The starting design is a 72-residue helical minibinder against bacterial dihydrofolate reductase. Its third and fourth helices and their connecting loop form most of the interface, with the second helix alongside. All structures and outcomes here are computed predictions, not laboratory measurements.

Target sequence: MRVSVYIATSLDGFIARENGNLDWLPGSDGTSEQSEEDFGYHEFMDSVDVLIMGRKTFETVLSFEIEWPYSEKQVIVLSSQPLQIPNDLPATVESSTSSPAELIQQLSEKGYQRAYIDGGKTIQSFLNAGLIQDMIITRIPVLIGSGIPLFGPVDNDRKLRHINTRTFENGFVQSEYELEY

Starting binder sequence: ERRRLSADEIRELLRSGDGNDFEAKVRVFRDLAEHGDELREELASAFARFRVLAFIPAYAALFDYLYRAVRR

In silico complex, binder last:
Amino acid sequence: MRVSVYIATSLDGFIARENGNLDWLPGSDGTSEQSEEDFGYHEFMDSVDVLIMGRKTFETVLSFEIEWPYSEKQVIVLSSQPLQIPNDLPATVESSTSSPAELIQQLSEKGYQRAYIDGGKTIQSFLNAGLIQDMIITRIPVLIGSGIPLFGPVDNDRKLRHINTRTFENGFVQSEYELEY
Amino acid sequence: ERRRLSADEIRELLRSGDGNDFEAKVRVFRDLAEHGDELREELASAFARFRVLAFIPAYAALFDYLYRAVRR
């Protein structure tokens, strides 16, 4: 089973300010209209059959009060404590208290092929467990100096194989890597 | 009790403030998509301006919502 990351960082490697604020992201006014305008997001999501997110990420999605967007995907909400899934969500939305390794083994045994990991803490947890196979990282051309890092401490250097890099008119640079274990 | 934003209120909120205060904009994006053809140009502009949401944990769901609304 493949476990994948799709995320952006500031040029200096942060996914958010320390308080979680996203004020540093560009609010582009129509740049990149000649492209598909999604930076490859929908192609990536079409390749994914499982979404794995943390409790905070799940609660944020619920707070938007929009029609549930992931009805055709298995969604796993990781939480260290039991979590009640609202009854109006599809049956494919489940909670789990399993470790990352146990969860991936369970999903693989069910025949799932690719998981998208959503959330900075969840990404770091899976990376530390050696469970991430590939990453699509978009660098936003801004320095913010401090914040929540995409990557935390690692015990050993982790080698990456470069797959592809795209540039966009708004100065974004998107690179794909595979992790080598 | 949550009051639905009018088309004029949505236009004002899209013009004013920090365009990247996405928590403050969530209500605007939701109500914008519900106005249908009346705000079609504003919806297309909001989708184009806020494509960065595709990269943001949780906010990718809102991006999908706007994407579908533009395609209707």
């Amino acid at each position: 089973m493949r476990v994948s990351v799709y995320i952006a960082t500031s040029l200096d490697g942060f996914i958010a300010r320390e308080n979680g604020n996203l004020d540093w992201l560009p609010g582009s006014d129509g740049t990149s209209e000649q492209s598909e305008e999604d930076f490859g997001y929908h192609e990536f999501m079409d390749s994914v059959d499982v979404l794995i997110m943390g409790r905070k990420t799940f609660e944020t999605v619920l707070s938007f009060e929009i029609e549930w967007p992931y009805s055709e995907k298995q969604v796993i909400v990781l939480s260290s404590q039991p979590l009640q899934i609202p009854n109006d969500l599809p049956a494919t939305v489940e909670s789990s208290t399993s470790s990352p390794a146990e969860l991936i083994q369970q999903l693989s045994e069910k025949g799932y092929q690719r998981a998208y990991i959503d959330g900075g803490k969840t990404i770091q947890s899976f990376l530390n467990a050696g469970l991430i196979q590939d990453m699509i990282i978009t660098r936003i051309p801004v320095l913010i100096g401090s914040g929540i890092p995409l990557f935390g401490p690692v015990d050993n250097d982790r080698k990456l194989r470069h797959i592809n890099t795209r540039t966009f008119e708004n100065g974004f640079v998107q690179s794909e890597y595979e992790l080598e274990y | 009790e949550r009051r639905r934003l009018s088309a004029d209120e949505i236009r004002e909120l899209l013009r004013s403030g920090d365009g990247n205060d996405f928590e403050a904009k969530v209500r605007v994006f939701r109500d914008l998509a519900e106005h249908g053809d009346e705000l079609r140009e504003e919806l297309a502009s909001a989708f184009a301006r806020f494509r960065v949401l595709a990269f943001i944990p949780a906010y990718a769901a809102l991006f999908d919502y706007l994407y579908r609304a533009v395609r209707r």

Each design modifies the incumbent, the best binder so far. Residues belong to the binder unless marked as the target's.

## Design 1

R49 forms a backbone hydrogen bond with target S28, I56 touches target L22 and L25, and Y67 meets target H42. Can R49K/I56W/Y67T be regarded as beneficial?

Result: No, it is predicted to be detrimental. W56 additionally reaches target A8, I15 and W24, but A58 loses its hydrogen bond to target D118. The bulky indole may displace the loop.

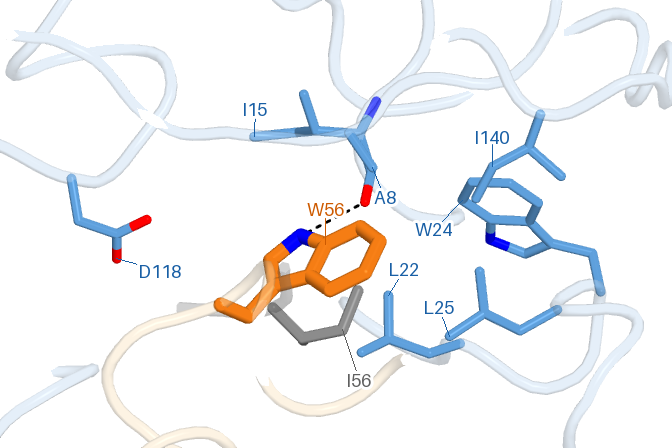
I56W (old side chain gray, new orange) is shown with target I15, L22, W24 and L25 (blue). The close-ups each come from a single predicted structure, whose polar contacts are dashed; a bond that most other predictions lack is treated as absent in the text.

## Design 2

V26 and Y59 both rest against target F64, and Y59 also meets target L22. What happens to binding with V26E/Y59I?

Result: It probably deteriorates sharply, and no reliable pose emerges. Adding charge and removing a ring may spoil this hydrophobic patch.

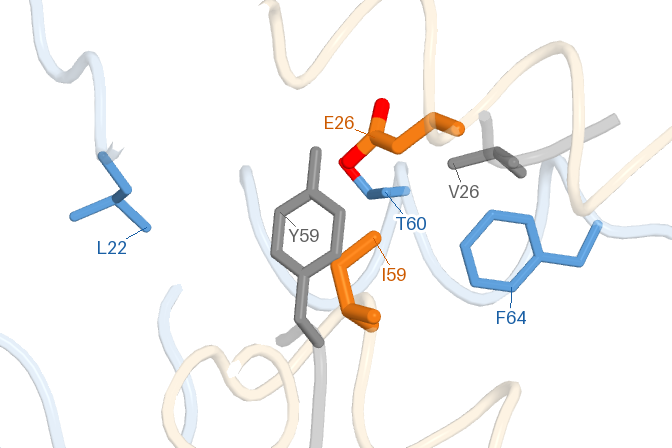
V26E/Y59I is shown with target L22, T60 and F64.

## Design 3

F47 grazes target E37, while A58 touches target T57 and T60 and hydrogen-bonds through its backbone to target D118. Is F47N/A58W a stronger binder?

Result: No, it is predicted to be weaker. N47 makes no lasting contact and W58 keeps only target T60, suggesting too little room for tryptophan.

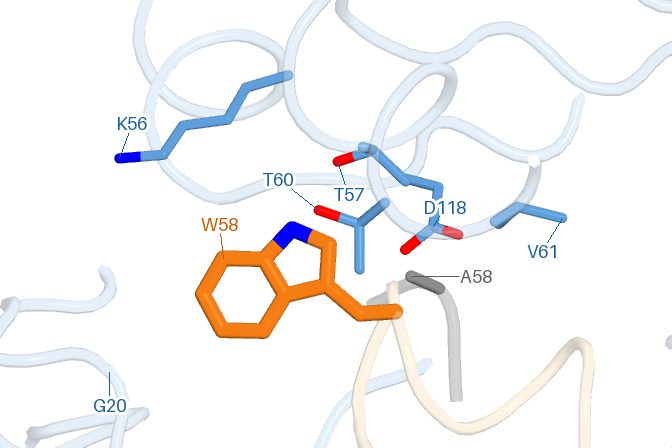
A58W is shown with target T57, T60 and D118.

## Design 4

F55 nestles among target Y6, I7, A8, F39, T138 and F172, while F63 lies against target D38, Y41 and H42. Should F55R/F63V go into affinity maturation?

Result: No; it seems to undermine predicted binding severely, leaving no dependable pose. Burying arginine's charge in a largely nonpolar pocket is a plausible cause.

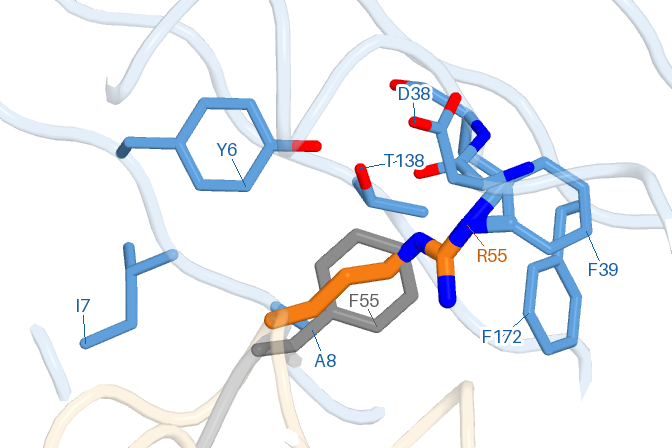
F55R is shown with target Y6, F39 and F172.

## Design 5

A60 and F63 both touch target Y41, with F63 also meeting target D38 and H42. Does A60G/F63D bind more tightly or more loosely than the incumbent?

Result: Neither; modelled binding is about the same. Both new residues only skim the target, while R51 gains a hydrogen bond to target H42. The ring at 63 appears dispensable.

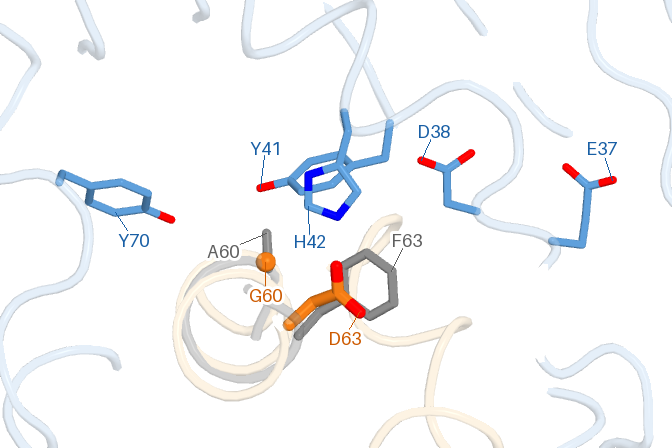
A60G/F63D is shown with target Y41, H42 and Y70.

## Design 6

R30 forms a salt bridge with target E65, and A54 and A60 sit against target Y41. Is R30Y/A54L/A60Y beneficial for engaging the target?

Result: No, it is predicted to be highly detrimental, with no trustworthy placement. Crowding around target Y41, losing the salt bridge, or both could be responsible.

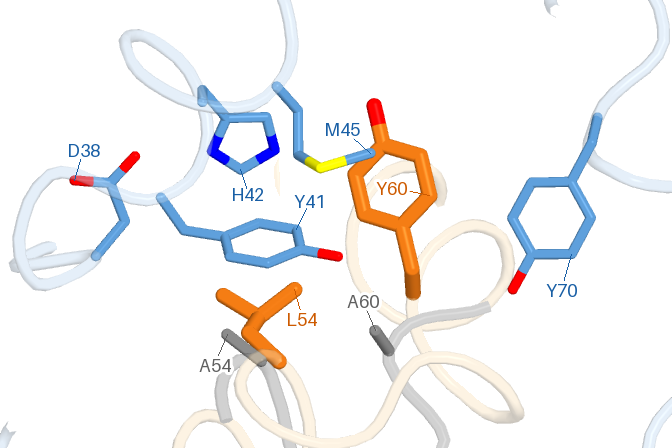
A54L/A60Y is shown with target Y41, H42 and M45.

## Design 7

F55 fills the pocket beside target Y6 and F39, and D64 hydrogen-bonds to target H42. How does binding respond to F55Y/D64S?

Result: It probably deteriorates. Y55 keeps the same neighbors, and S64 bonds to target Y41 instead. The contacts offer no clear explanation, though burying a hydroxyl may be costly.

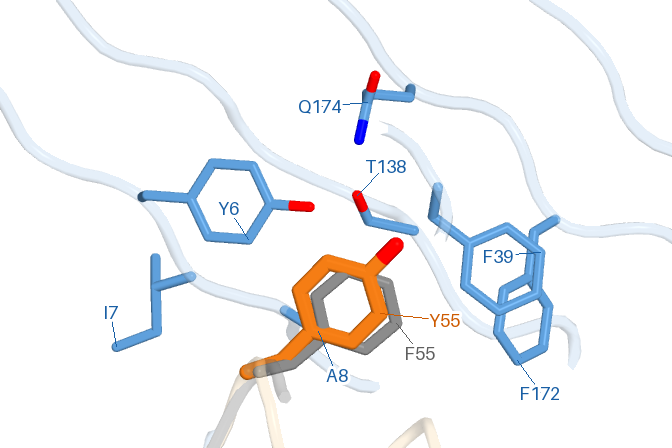
F55Y is shown with target Y6, F39, T138 and F172.

## Design 8

V26 touches target F64, R51 lies along target E37 and F39, and F63 covers target Y41 and H42. Does V26W/R51H/F63K make a stronger binder?

Result: No, it is predicted to be far weaker and cannot be placed with confidence. Tryptophan may overfill position 26, but no substitution is tested alone.

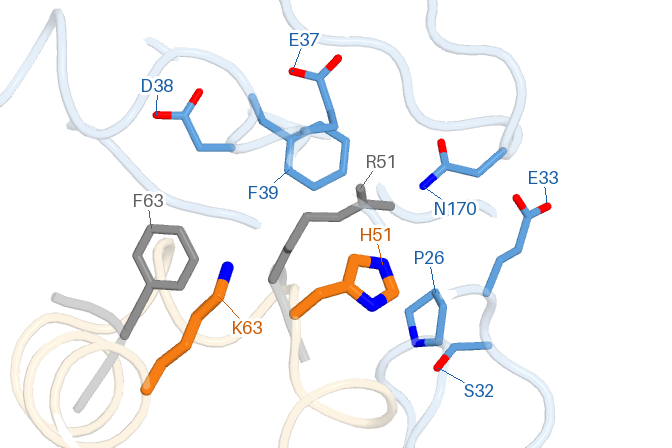
R51H/F63K is shown with target E37, D38 and F39.

## Design 9

The starting design remains the incumbent, and neither its E1 nor its F50 touches the target consistently. Does E1S/F50H belong in affinity maturation?

Result: Yes; it seems to boost predicted binding and becomes the incumbent. S1 stays free and H50 brushes target G27, while R30 and R51 gain hydrogen bonds to the target backbone at F64 and S35, respectively. The benefit may be indirect.

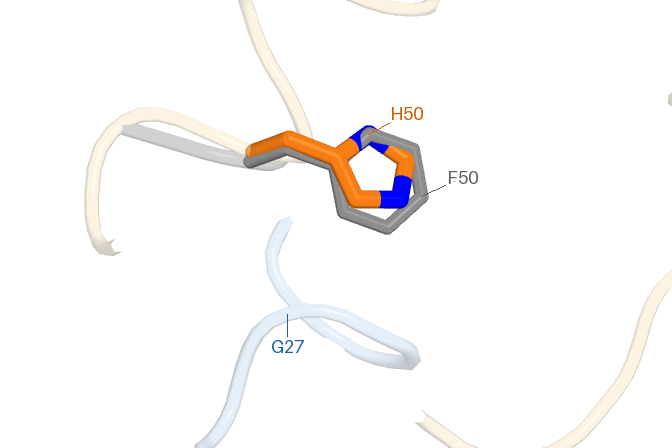
F50H is shown with target G27.

## Design 10

R51 now hydrogen-bonds to the target backbone at S35 and E37, and F63 touches target Y41 and H42. Does R51A/F63Y bind more tightly or more loosely?

Result: More tightly, by prediction, and both substitutions carry forward. A51 tucks against target F39, Y63 keeps the ring's contacts, and R49 bonds to the backbone of target S32. A smaller residue at 51 may let the helix settle, though either substitution could be responsible.

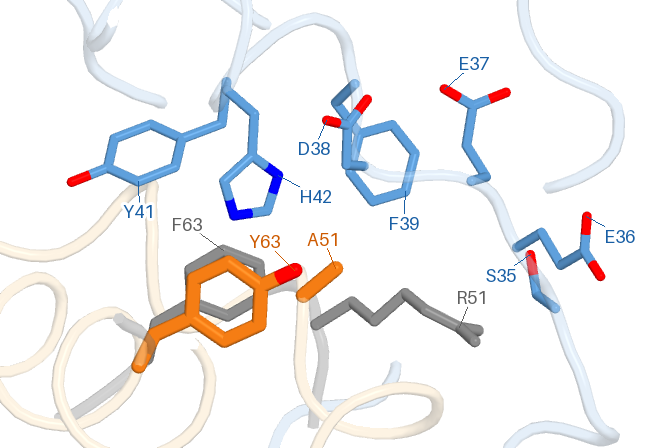
R51A/F63Y is shown with target E37, F39, Y41 and H42.

## Design 11

A54 adjoins target Y41, and R68 leans on target P69. Can A54F/R68I be considered beneficial?

Result: No, it is predicted to be strongly detrimental. F54 adds target D38 and H42 as neighbors, but I68 loses contact and R49 loses its bond to target S32. The ring may wedge the third helix out of position.

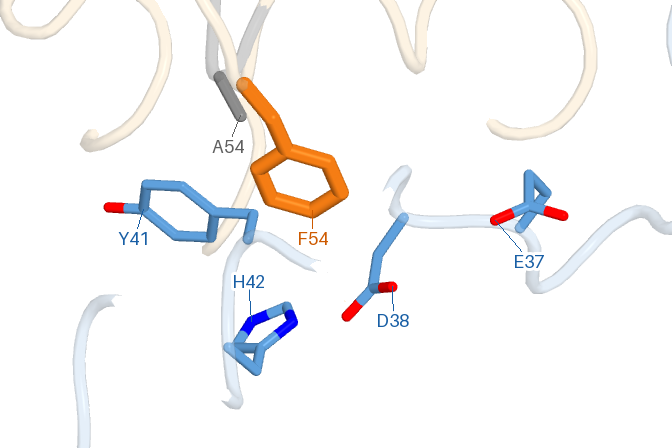
A54F is shown with target D38, Y41 and H42.

## Design 12

D18 has no stable partner on the target, F55 occupies the pocket, and D64 now hydrogen-bonds to target Y41 and Y70. What happens to binding with D18R/F55M/D64E?

Result: It probably improves, and this becomes the incumbent. M55 keeps the pocket contacts, adding target I7 and a backbone hydrogen bond with target A8. E64 retains the bond to target Y41, and R18 stays free. Flexible methionine may fit more closely, although its effect is not isolated.

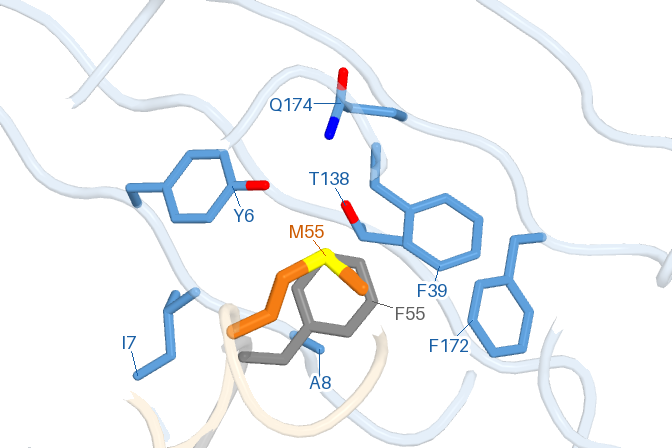
F55M is shown with target I7, A8, F39 and F172.

## Design 13

R49 touches target S28, and I56 rests against target L22 and L25. Is R49H/I56R a stronger binder?

Result: No, it is predicted to be much weaker. H49 disengages, R56 forms a salt bridge with target D118 and a hydrogen bond with target T57, and the binder shifts. These polar contacts apparently cannot replace the hydrophobic fit against the leucines.

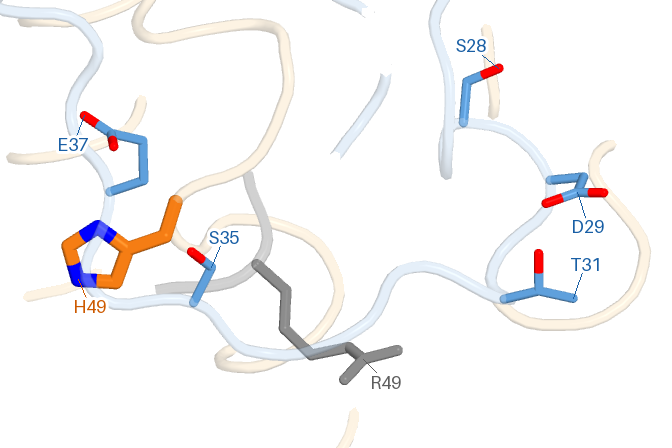
R49H is shown with target S28, D29 and T31.

## Design 14

F22 touches target L22 and L25, Y67 meets target H42, and R72 forms a salt bridge with target E67. Should F22I/Y67W/R72A enter affinity maturation?

Result: Optional; predicted binding seems unaffected, and the incumbent stays. I22 keeps only target L22, W67 still meets target H42, and the salt bridge disappears. The lost contacts seem to contribute little.

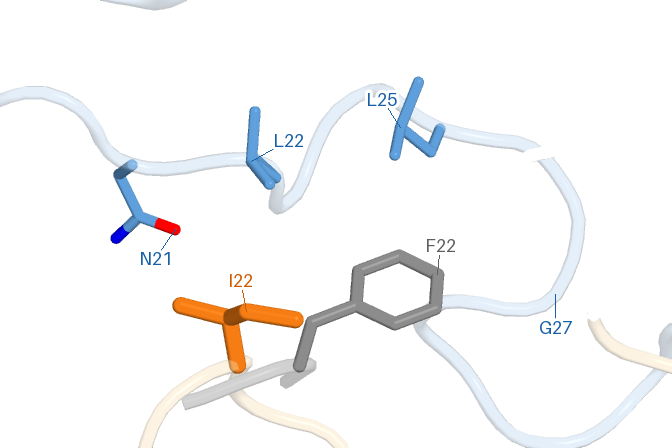
F22I is shown with target L22 and L25.

## Design 15

N20 hydrogen-bonds to the target backbone at D23 and L25, R49 touches target S28, and P57 meets target I7 and G119. Does N20K/R49Q/P57Y tighten or loosen binding?

Result: It is predicted to loosen it. K20 loses contact, Q49 moves to target G30 and Q34, and Y57 bonds to the target backbone at I52 and Y116. M55 loses target I7, suggesting that tyrosine disturbs the neighboring pocket.

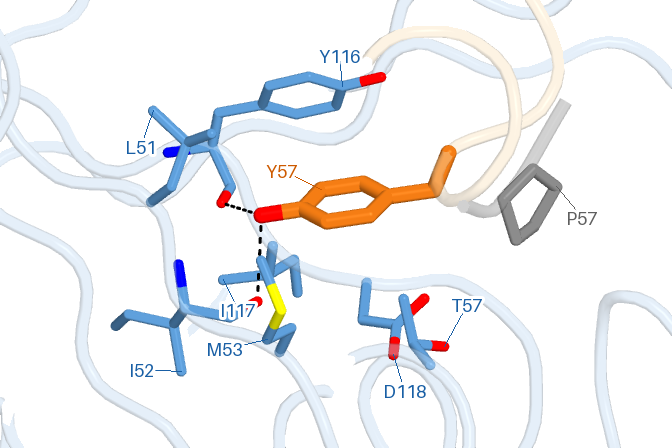
P57Y is shown with target I52, M53, Y116 and D118.

## Design 16

I10 has no regular target contact, F22 touches target L22 and L25, and V52 meets target F172. Is I10V/F22M/V52A beneficial?

Result: No, it is predicted to be inconsequential and is not kept. V10 stays free, M22 retains target L22, and A52 still reaches target F172. These positions seem to tolerate modest nonpolar changes.

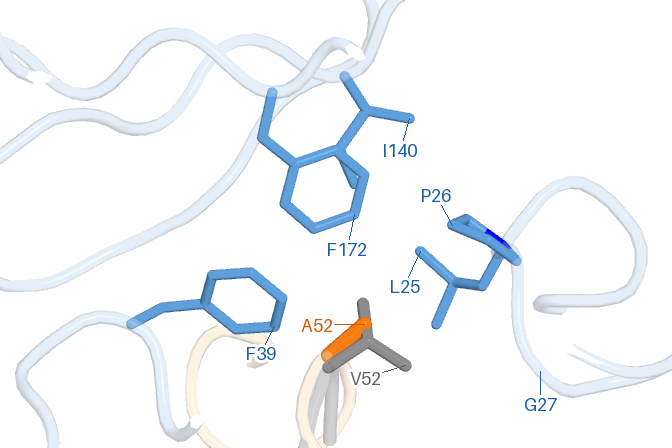
V52A is shown with target L25, F39 and F172.

## What the predictions favor

The best is design 12, carrying E1S/D18R/F50H/R51A/F55M/F63Y/D64E. It is predicted to bind far better than the start, with a confidently modelled interface.

Final binder sequence: SRRRLSADEIRELLRSGRGNDFEAKVRVFRDLAEHGDELREELASAFARHAVLAMIPAYAALYEYLYRAVRR

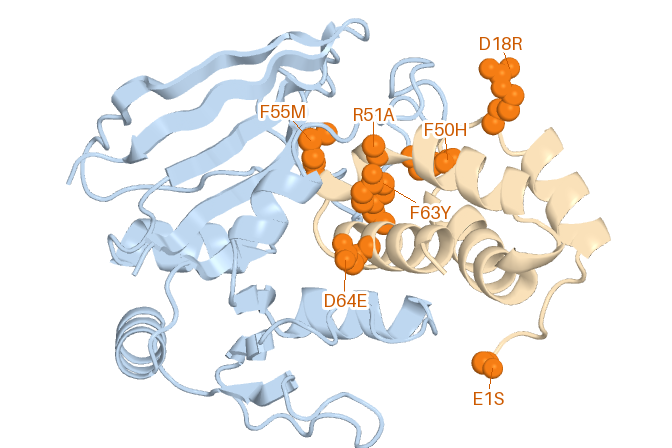
The final complex is shown with the target pale blue, the binder pale orange and the substituted side chains as orange spheres.

Substitutions come in groups, so preferences at single positions are inferences. The predictions favor a snug, nonpolar core at binder positions 55 to 58: methionine in the pocket lined by target Y6, F39 and F172, isoleucine against target L22 and L25, then compact proline and alanine, preserving the backbone hydrogen bond to target D118.

Around that core, they favor small residues at 51 and 54, hydrophobic V26 and Y59 against target F64, and an acidic hydrogen-bond acceptor at 64 near target Y41. The best design also keeps R30 paired with target E65. Positions 22, 52 and 72 appear more forgiving, and 63 accepts tyrosine without requiring a ring.

The predictions discourage charge or a hydroxyl at 55, charge or extra bulk at 26 and 56, and large side chains at 54, 57 and 58, even where these add contacts.